# Editing a nanobody against a UspA domain

The target is a UspA domain-containing protein from Desulfatitalea, a member of the universal stress protein family; the sequence shown may be a single domain of it.

Target: MKIMVGYDGSEMAHRALLVAQKRAKSMQAELHIFTAAGAGKLDSPQNNRLQEGLKDSEMLCKACNIACKLEMSNQELSVAEDIVRYASANQMDEIVIGLRRRSQLGKLLFGSTSRQVILDATCPVLCIK

Starting nanobody: QVQLVESGGGLVQPGGSLRLSCAASGSILSILLMGWYRQAPGEQRESVASMDDGGRTKYADSVKGRFTISRDNAKNTVALQMNSLKPEDTAVYYCHAVIDGEDYIGAYWGQGTQVTVSS

The site centres on the target's last strand, Val125 to Ile128. Around it lie the helix residues Ile118 and Leu119 and loop residues including Leu99, Leu108, Phe110, Thr122 and the terminal Lys129. The nanobody's CDR3 runs alongside the strand, pairing with it through backbone hydrogen bonds, while framework residues meet the neighbouring helix and loop.

All structures and outcomes here are computed predictions, untested by experiment. Numbering is sequential along each chain and follows no antibody scheme. Every edit is to the nanobody, and each mutant is compared with the baseline, the best design up to that point.

## CDR3 along the target's strand

The first mutant is I105S+Y108G. In CDR3, Ile105 rests against the target's Leu99 and Lys129 and pairs its backbone with Cys127, while the nanobody's Tyr108 covers the target's Leu126. The modelled interface deteriorates sharply, leaving no reliable placement for the nanobody. Both edits remove nonpolar surface, a plausible cause, though their effects cannot be separated.

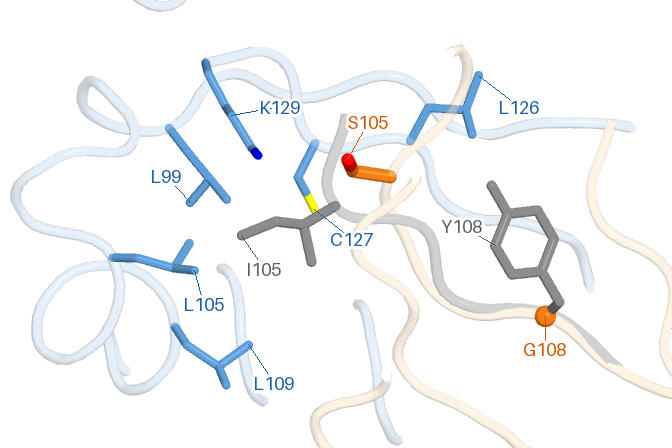
I105S+Y108G laid onto the baseline pose near the target's Leu99, Leu126, Cys127 and Lys129, with old side chains gray, new ones orange and target residues blue. Only one of the repeated predictions is pictured each time, with dashes for its possible hydrogen bonds; only those that persist from model to model count as bonds in the text.

D100L+I105T changes Ile105 again, along with CDR3's Asp100, which forms a salt bridge with the target's Lys129. Predicted affinity falls steeply, and the pose becomes uncertain. Leucine cannot pair with a charge, and threonine brings a hydroxyl to a largely oily spot, so either could be responsible.

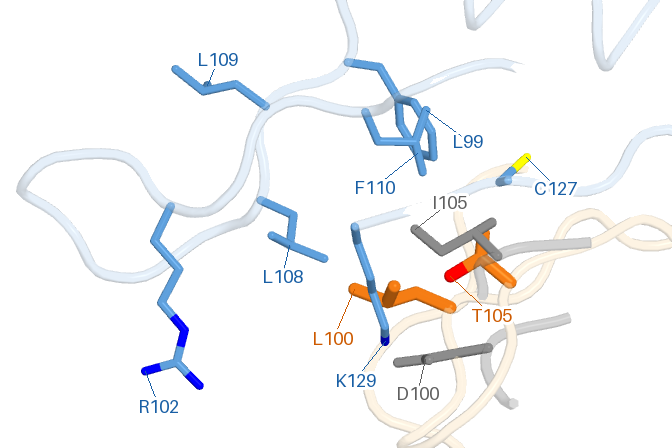
D100L+I105T with the target's Leu99, Phe110, Cys127 and Lys129.

In L29F+A107V, CDR1's Leu29 has no lasting contact with the target, whereas CDR3's Ala107 touches the target's Ile118 and shares a backbone hydrogen bond with Val125. The pair is expected to hurt badly, and no dependable complex emerges. A branched valine may crowd the paired backbones, although Phe29 could also disturb its own loop.

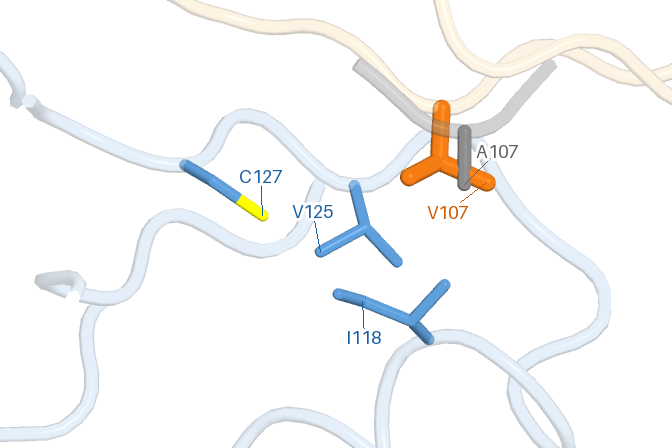
A107V beside the target's Ile118, Val125 and Cys127.

## The CDR3 turn and its flanks

G101Q alters a CDR3 glycine that makes no consistent contact with the target. Predicted affinity rises, and this mutant becomes the baseline. Gln101 has no consistent contact either, so contacts do not explain the gain. Replacing a flexible glycine may help the loop hold its shape.

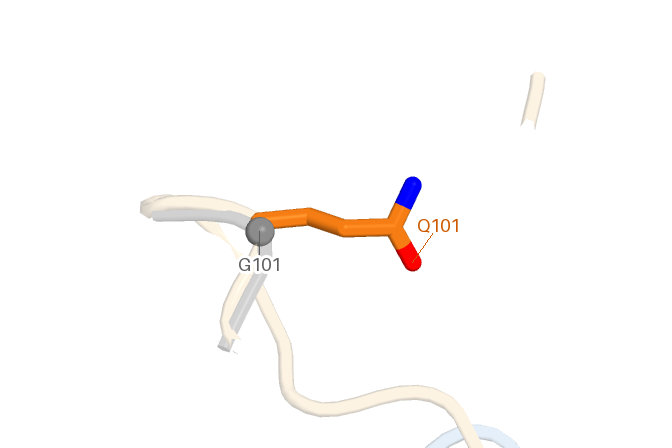
G101Q, with no target residue close enough to be drawn.

Next comes D103M+I105W. The nanobody's Asp103 only grazes the target's Lys129, and Ile105 now lies against Phe110 and Lys129. This mutant is expected to hurt greatly, and its binding mode is unresolved. Tryptophan may be too large for the space beside the strand, but the lost charge at 103 could also matter.

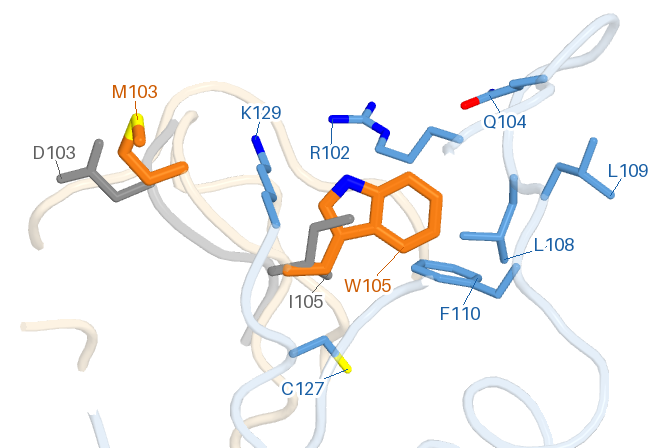
D103M+I105W laid onto the baseline pose near the target's Leu108, Phe110, Cys127 and Lys129.

D100T+I105W combines the same replacement of Ile105 with an edit to Asp100, the salt-bridge partner of the target's Lys129. Again the modelled interface deteriorates severely, with no trustworthy pose. Tryptophan is common to both mutants, which raises suspicion of its bulk, yet each also gives up an aspartate.

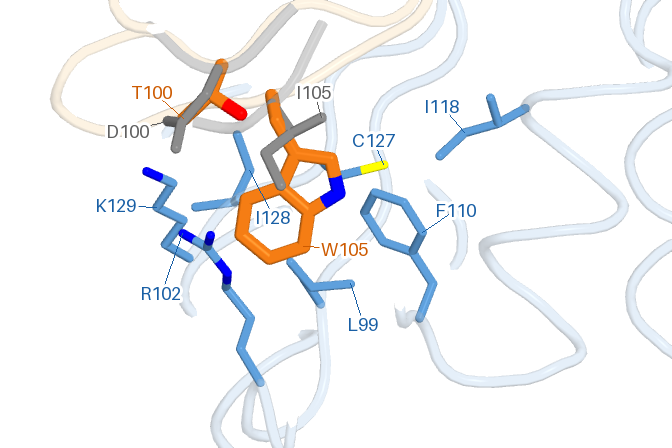
D100T+I105W laid onto the baseline pose near the target's Leu99, Phe110, Cys127 and Lys129.

## Either side of the paired backbones

A107G removes the methyl group from Ala107, whose backbone bonds to the target's Val125. Predicted affinity falls, though less drastically than in the earlier losses. Gly107 keeps that bond, but the framework's Tyr37 loses its hydrogen bond to the backbone of the target's Leu119, and CDR2's Lys58 moves away from the like-charged target Arg115. Alanine probably steadies the strand in a way that flexible glycine cannot.

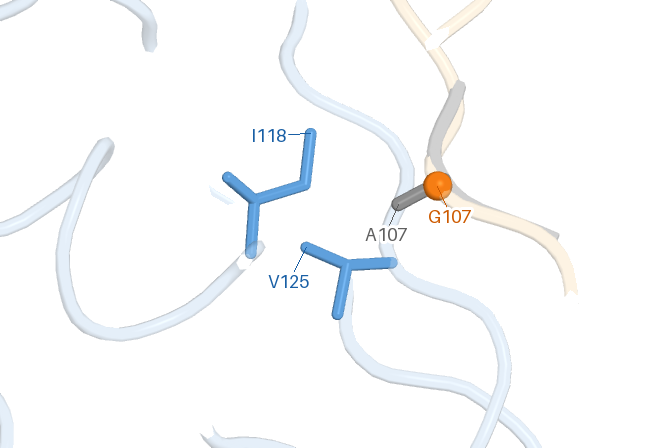
A107G with the target's Ile118 and Val125.

Y104A+G106A edits two CDR3 residues: Tyr104 lies across the target's Leu126 and Ile128, and Gly106 brushes Val125 and Leu126. The modelled interface deteriorates so far that the nanobody has no convincing position. Alanine at 104 may be too short to cover the hydrophobic pair, and even a methyl at 106 may get in the way.

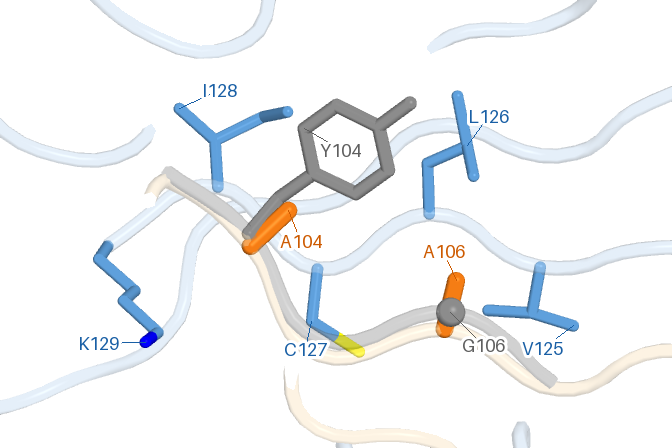
Y104A+G106A laid onto the baseline pose along the target's Val125 to Lys129.

S30R+Y104V replaces that same tyrosine together with CDR1's Ser30, which has no regular target contact. The combination is expected to help and is carried forward. Val104 still meets the target's Ile128, though not Leu126, and Arg30 lightly touches the target's Leu108. The nanobody's His96 loses its hydrogen bond to the backbone of Ile118. These contacts do not account for the gain, and neither edit can claim it alone. Valine's preference for strands may contribute, and an aromatic ring at 104 appears dispensable.

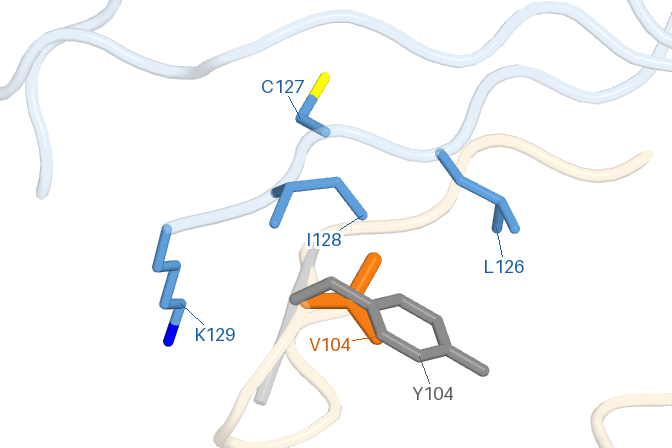
Y104V with the target's Leu126, Cys127, Ile128 and Lys129.

A107K puts a long, charged side chain in place of the alanine paired with the target's Val125. Predicted affinity falls dramatically, and no reliable pose remains. Here a single edit is responsible. Lysine probably finds neither room nor a compensating charge near the target's Ile118. Taken with the glycine result, this suggests a position suited to a small side chain.

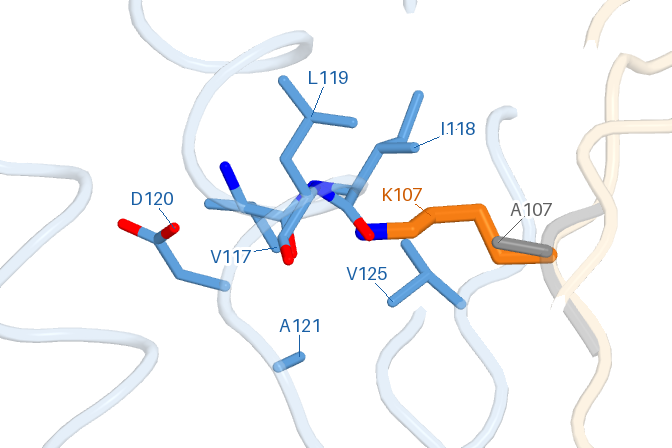
A107K laid onto the baseline pose near the target's Ile118, Leu119, Ala121 and Val125.

## CDR3 with the other loops

In K58E+G106N, CDR2's Lys58 sits near the target's Arg115, another positive charge, and Gly106 skims Val125 and Leu126. The modelled interface deteriorates heavily, and the placement is unreliable. Reversing the charge at 58 should in principle ease repulsion, so crowding by Asn106 is the likelier cause, though it is not tested alone.

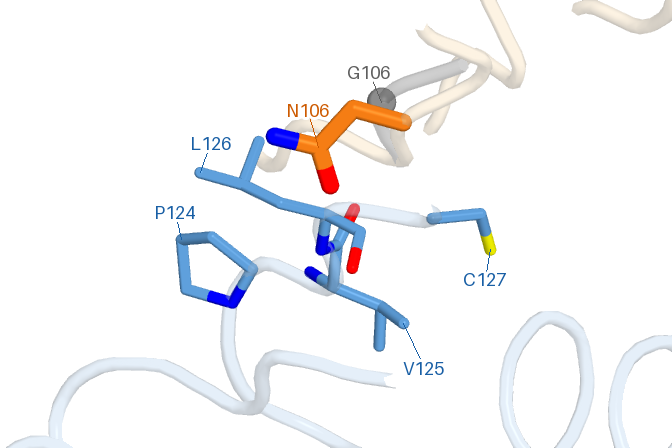
G106N laid onto the baseline pose beside the target's Pro124 to Cys127.

D100R+Y108F changes the aspartate that pairs with the target's Lys129 and the tyrosine that covers Leu126. A large fall in predicted affinity follows, with no settled binding mode. Phenylalanine keeps the ring and drops only a hydroxyl, whereas arginine turns attraction to Lys129 into repulsion, making it the stronger suspect.

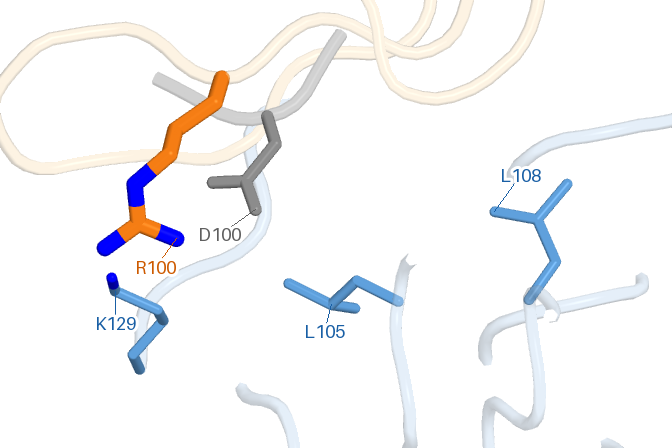
D100R with the target's Leu105, Leu108 and Lys129.

R30N+Y108L replaces Arg30, at the fringe of the target's Leu108, and the nanobody's Tyr108, which rests on Leu126. These edits are expected to hurt considerably. The pose shifts, and neither new residue holds a contact with the target. The nanobody's Val98 parts from Ile118, Ile105 from Phe110, and Trp109 from Cys123. The tyrosine ring may help keep the nanobody aligned, although losing Arg30 could play a part.

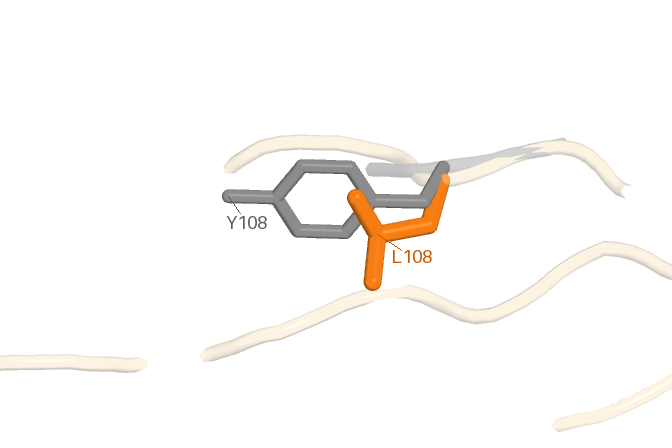
Y108L, with the old binder laid onto the new pose and no target residue close enough to be drawn.

L32K+A107V involves CDR1's Leu32, which touches the target's Phe110, and Ala107, opposite Val125. Predicted affinity falls a long way. Lys32 leaves Phe110, while Val107 keeps the backbone bond and contacts Ile118. The nanobody's Gln1 and Tyr108 pick up the target's Met27 and Pro124, but Tyr37 loses Leu119, Arg45 loses Thr122, and Lys58 draws away from Arg115. Valine may tilt the nanobody, or lysine may spoil a hydrophobic contact. Either way, the new contacts do not compensate.

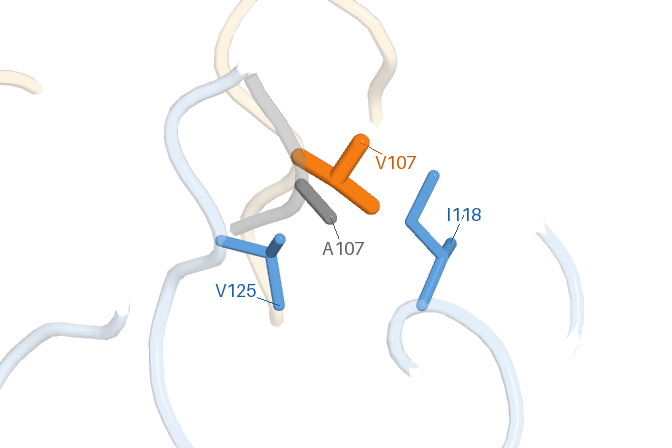
A107V with the target's Ile118 and Val125.

## The hydrophobic patches and Lys129

V104M+I105V edits two neighbours. Val104 touches the target's Ile128, and Ile105 contacts Leu99, Leu108, Phe110 and Lys129 while pairing with Cys127. The modelled interface improves, making this the new baseline. Met104 spans both Leu126 and Ile128, and Val105 keeps Leu99, Phe110 and the backbone bond. The nanobody's Asp100 now also meets the target's Leu108, Ala107 regains Ile118, and Lys58 is no longer close to Arg115. A longer hydrophobe at 104 and a trimmer one at 105 may let CDR3 settle more snugly, but the credit belongs to the pair.

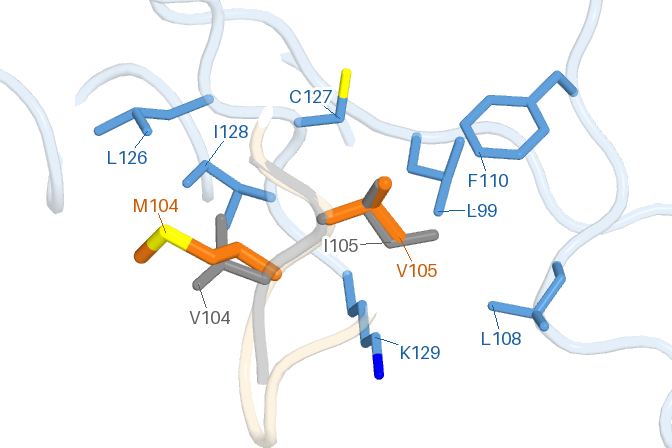
V104M+I105V with the target's Leu99, Leu108, Phe110, Leu126, Ile128 and Lys129.

D100L, on its own, replaces the aspartate that touches the target's Leu108 and forms the salt bridge with Lys129. It is expected to hurt a great deal. Leu100 makes only glancing contact with Lys129, and the nanobody's Gln101 loses a backbone hydrogen bond to that lysine too. The charge pair probably anchors the whole turn, consistent with the earlier leucine, threonine and arginine mutants at 100.

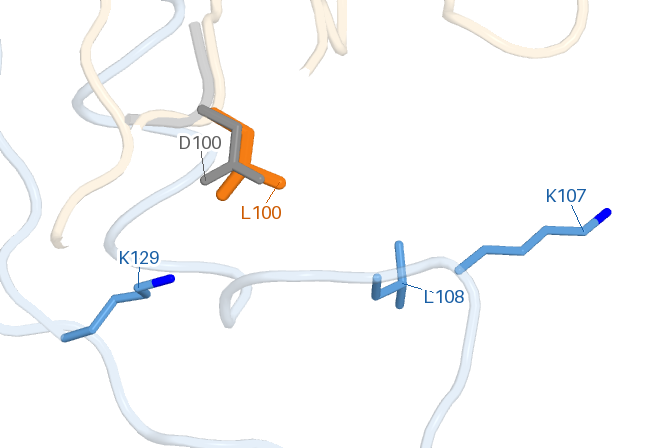
D100L with the target's Lys107, Leu108 and Lys129.

V98D+G106K changes CDR3's Val98, which leans on the target's Ile118, and Gly106, at the edge of Val125 and Leu126. Predicted affinity falls sharply, and the complex has no dependable arrangement. Both edits put charges against hydrophobic surface, and lysine may also crowd the strand, so either could explain the loss.

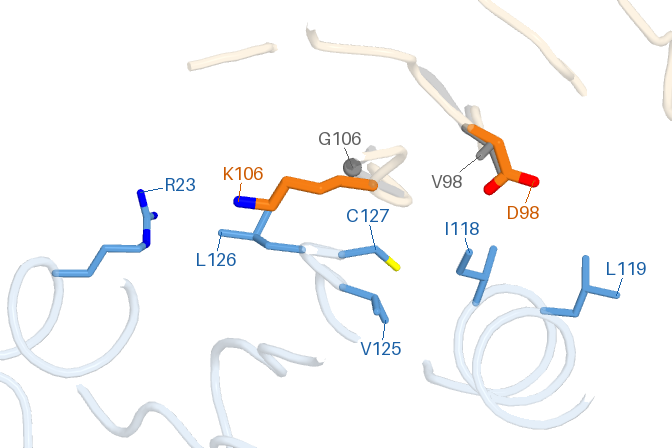
V98D+G106K laid onto the baseline pose near the target's Ile118, Leu119, Val125 and Leu126.

## The resulting interface

The best design carries S30R+G101Q+Y104M+I105V. Its predicted affinity is far above that of the starting nanobody, and its interface is modelled with confidence.

Final nanobody: QVQLVESGGGLVQPGGSLRLSCAASGSILRILLMGWYRQAPGEQRESVASMDDGGRTKYADSVKGRFTISRDNAKNTVALQMNSLKPEDTAVYYCHAVIDQEDMVGAYWGQGTQVTVSS

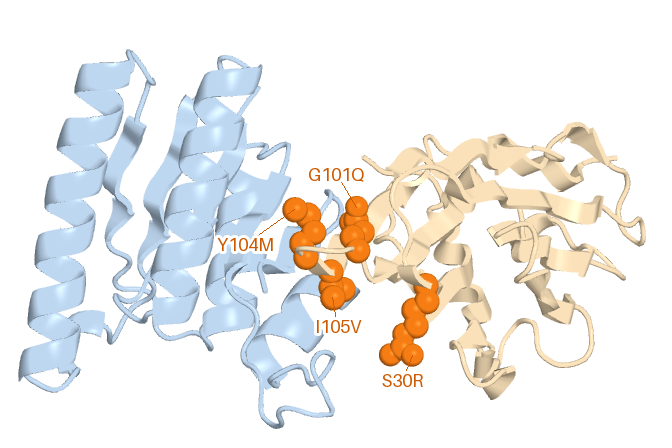
The final complex, with the target pale blue, the nanobody pale orange and side chains that differ from the start as orange spheres.

The predictions favor a CDR3 that extends the target's sheet, with the nanobody's 105 and 107 paired to the target's Cys127 and Val125. At one end, Asp100 supplies a negative charge for the target's Lys129, supported by backbone bonds from Gln101 and Asp103. At the other, the framework's Arg45 and Trp109 rest against the target's Thr122.

Between them, the favored side chains are mostly hydrophobic and closely sized: methionine or valine at 104 over the target's Ile128, valine or isoleucine at 105 against Leu99 and Phe110, and alanine at 107 beside Ile118. The best design also keeps Leu32 on the target's Phe110, Val98 on Ile118, Tyr108 on Leu126 and a glycine at 106, although these are only ever edited in pairs.

The clearest things to avoid, on these predictions, are losing the negative charge at 100 and putting glycine or lysine at 107. Paired edits also warn, less firmly, against polar or very bulky residues at 105, valine at 107, any side chain at 106, and charges facing the target's hydrophobic patches.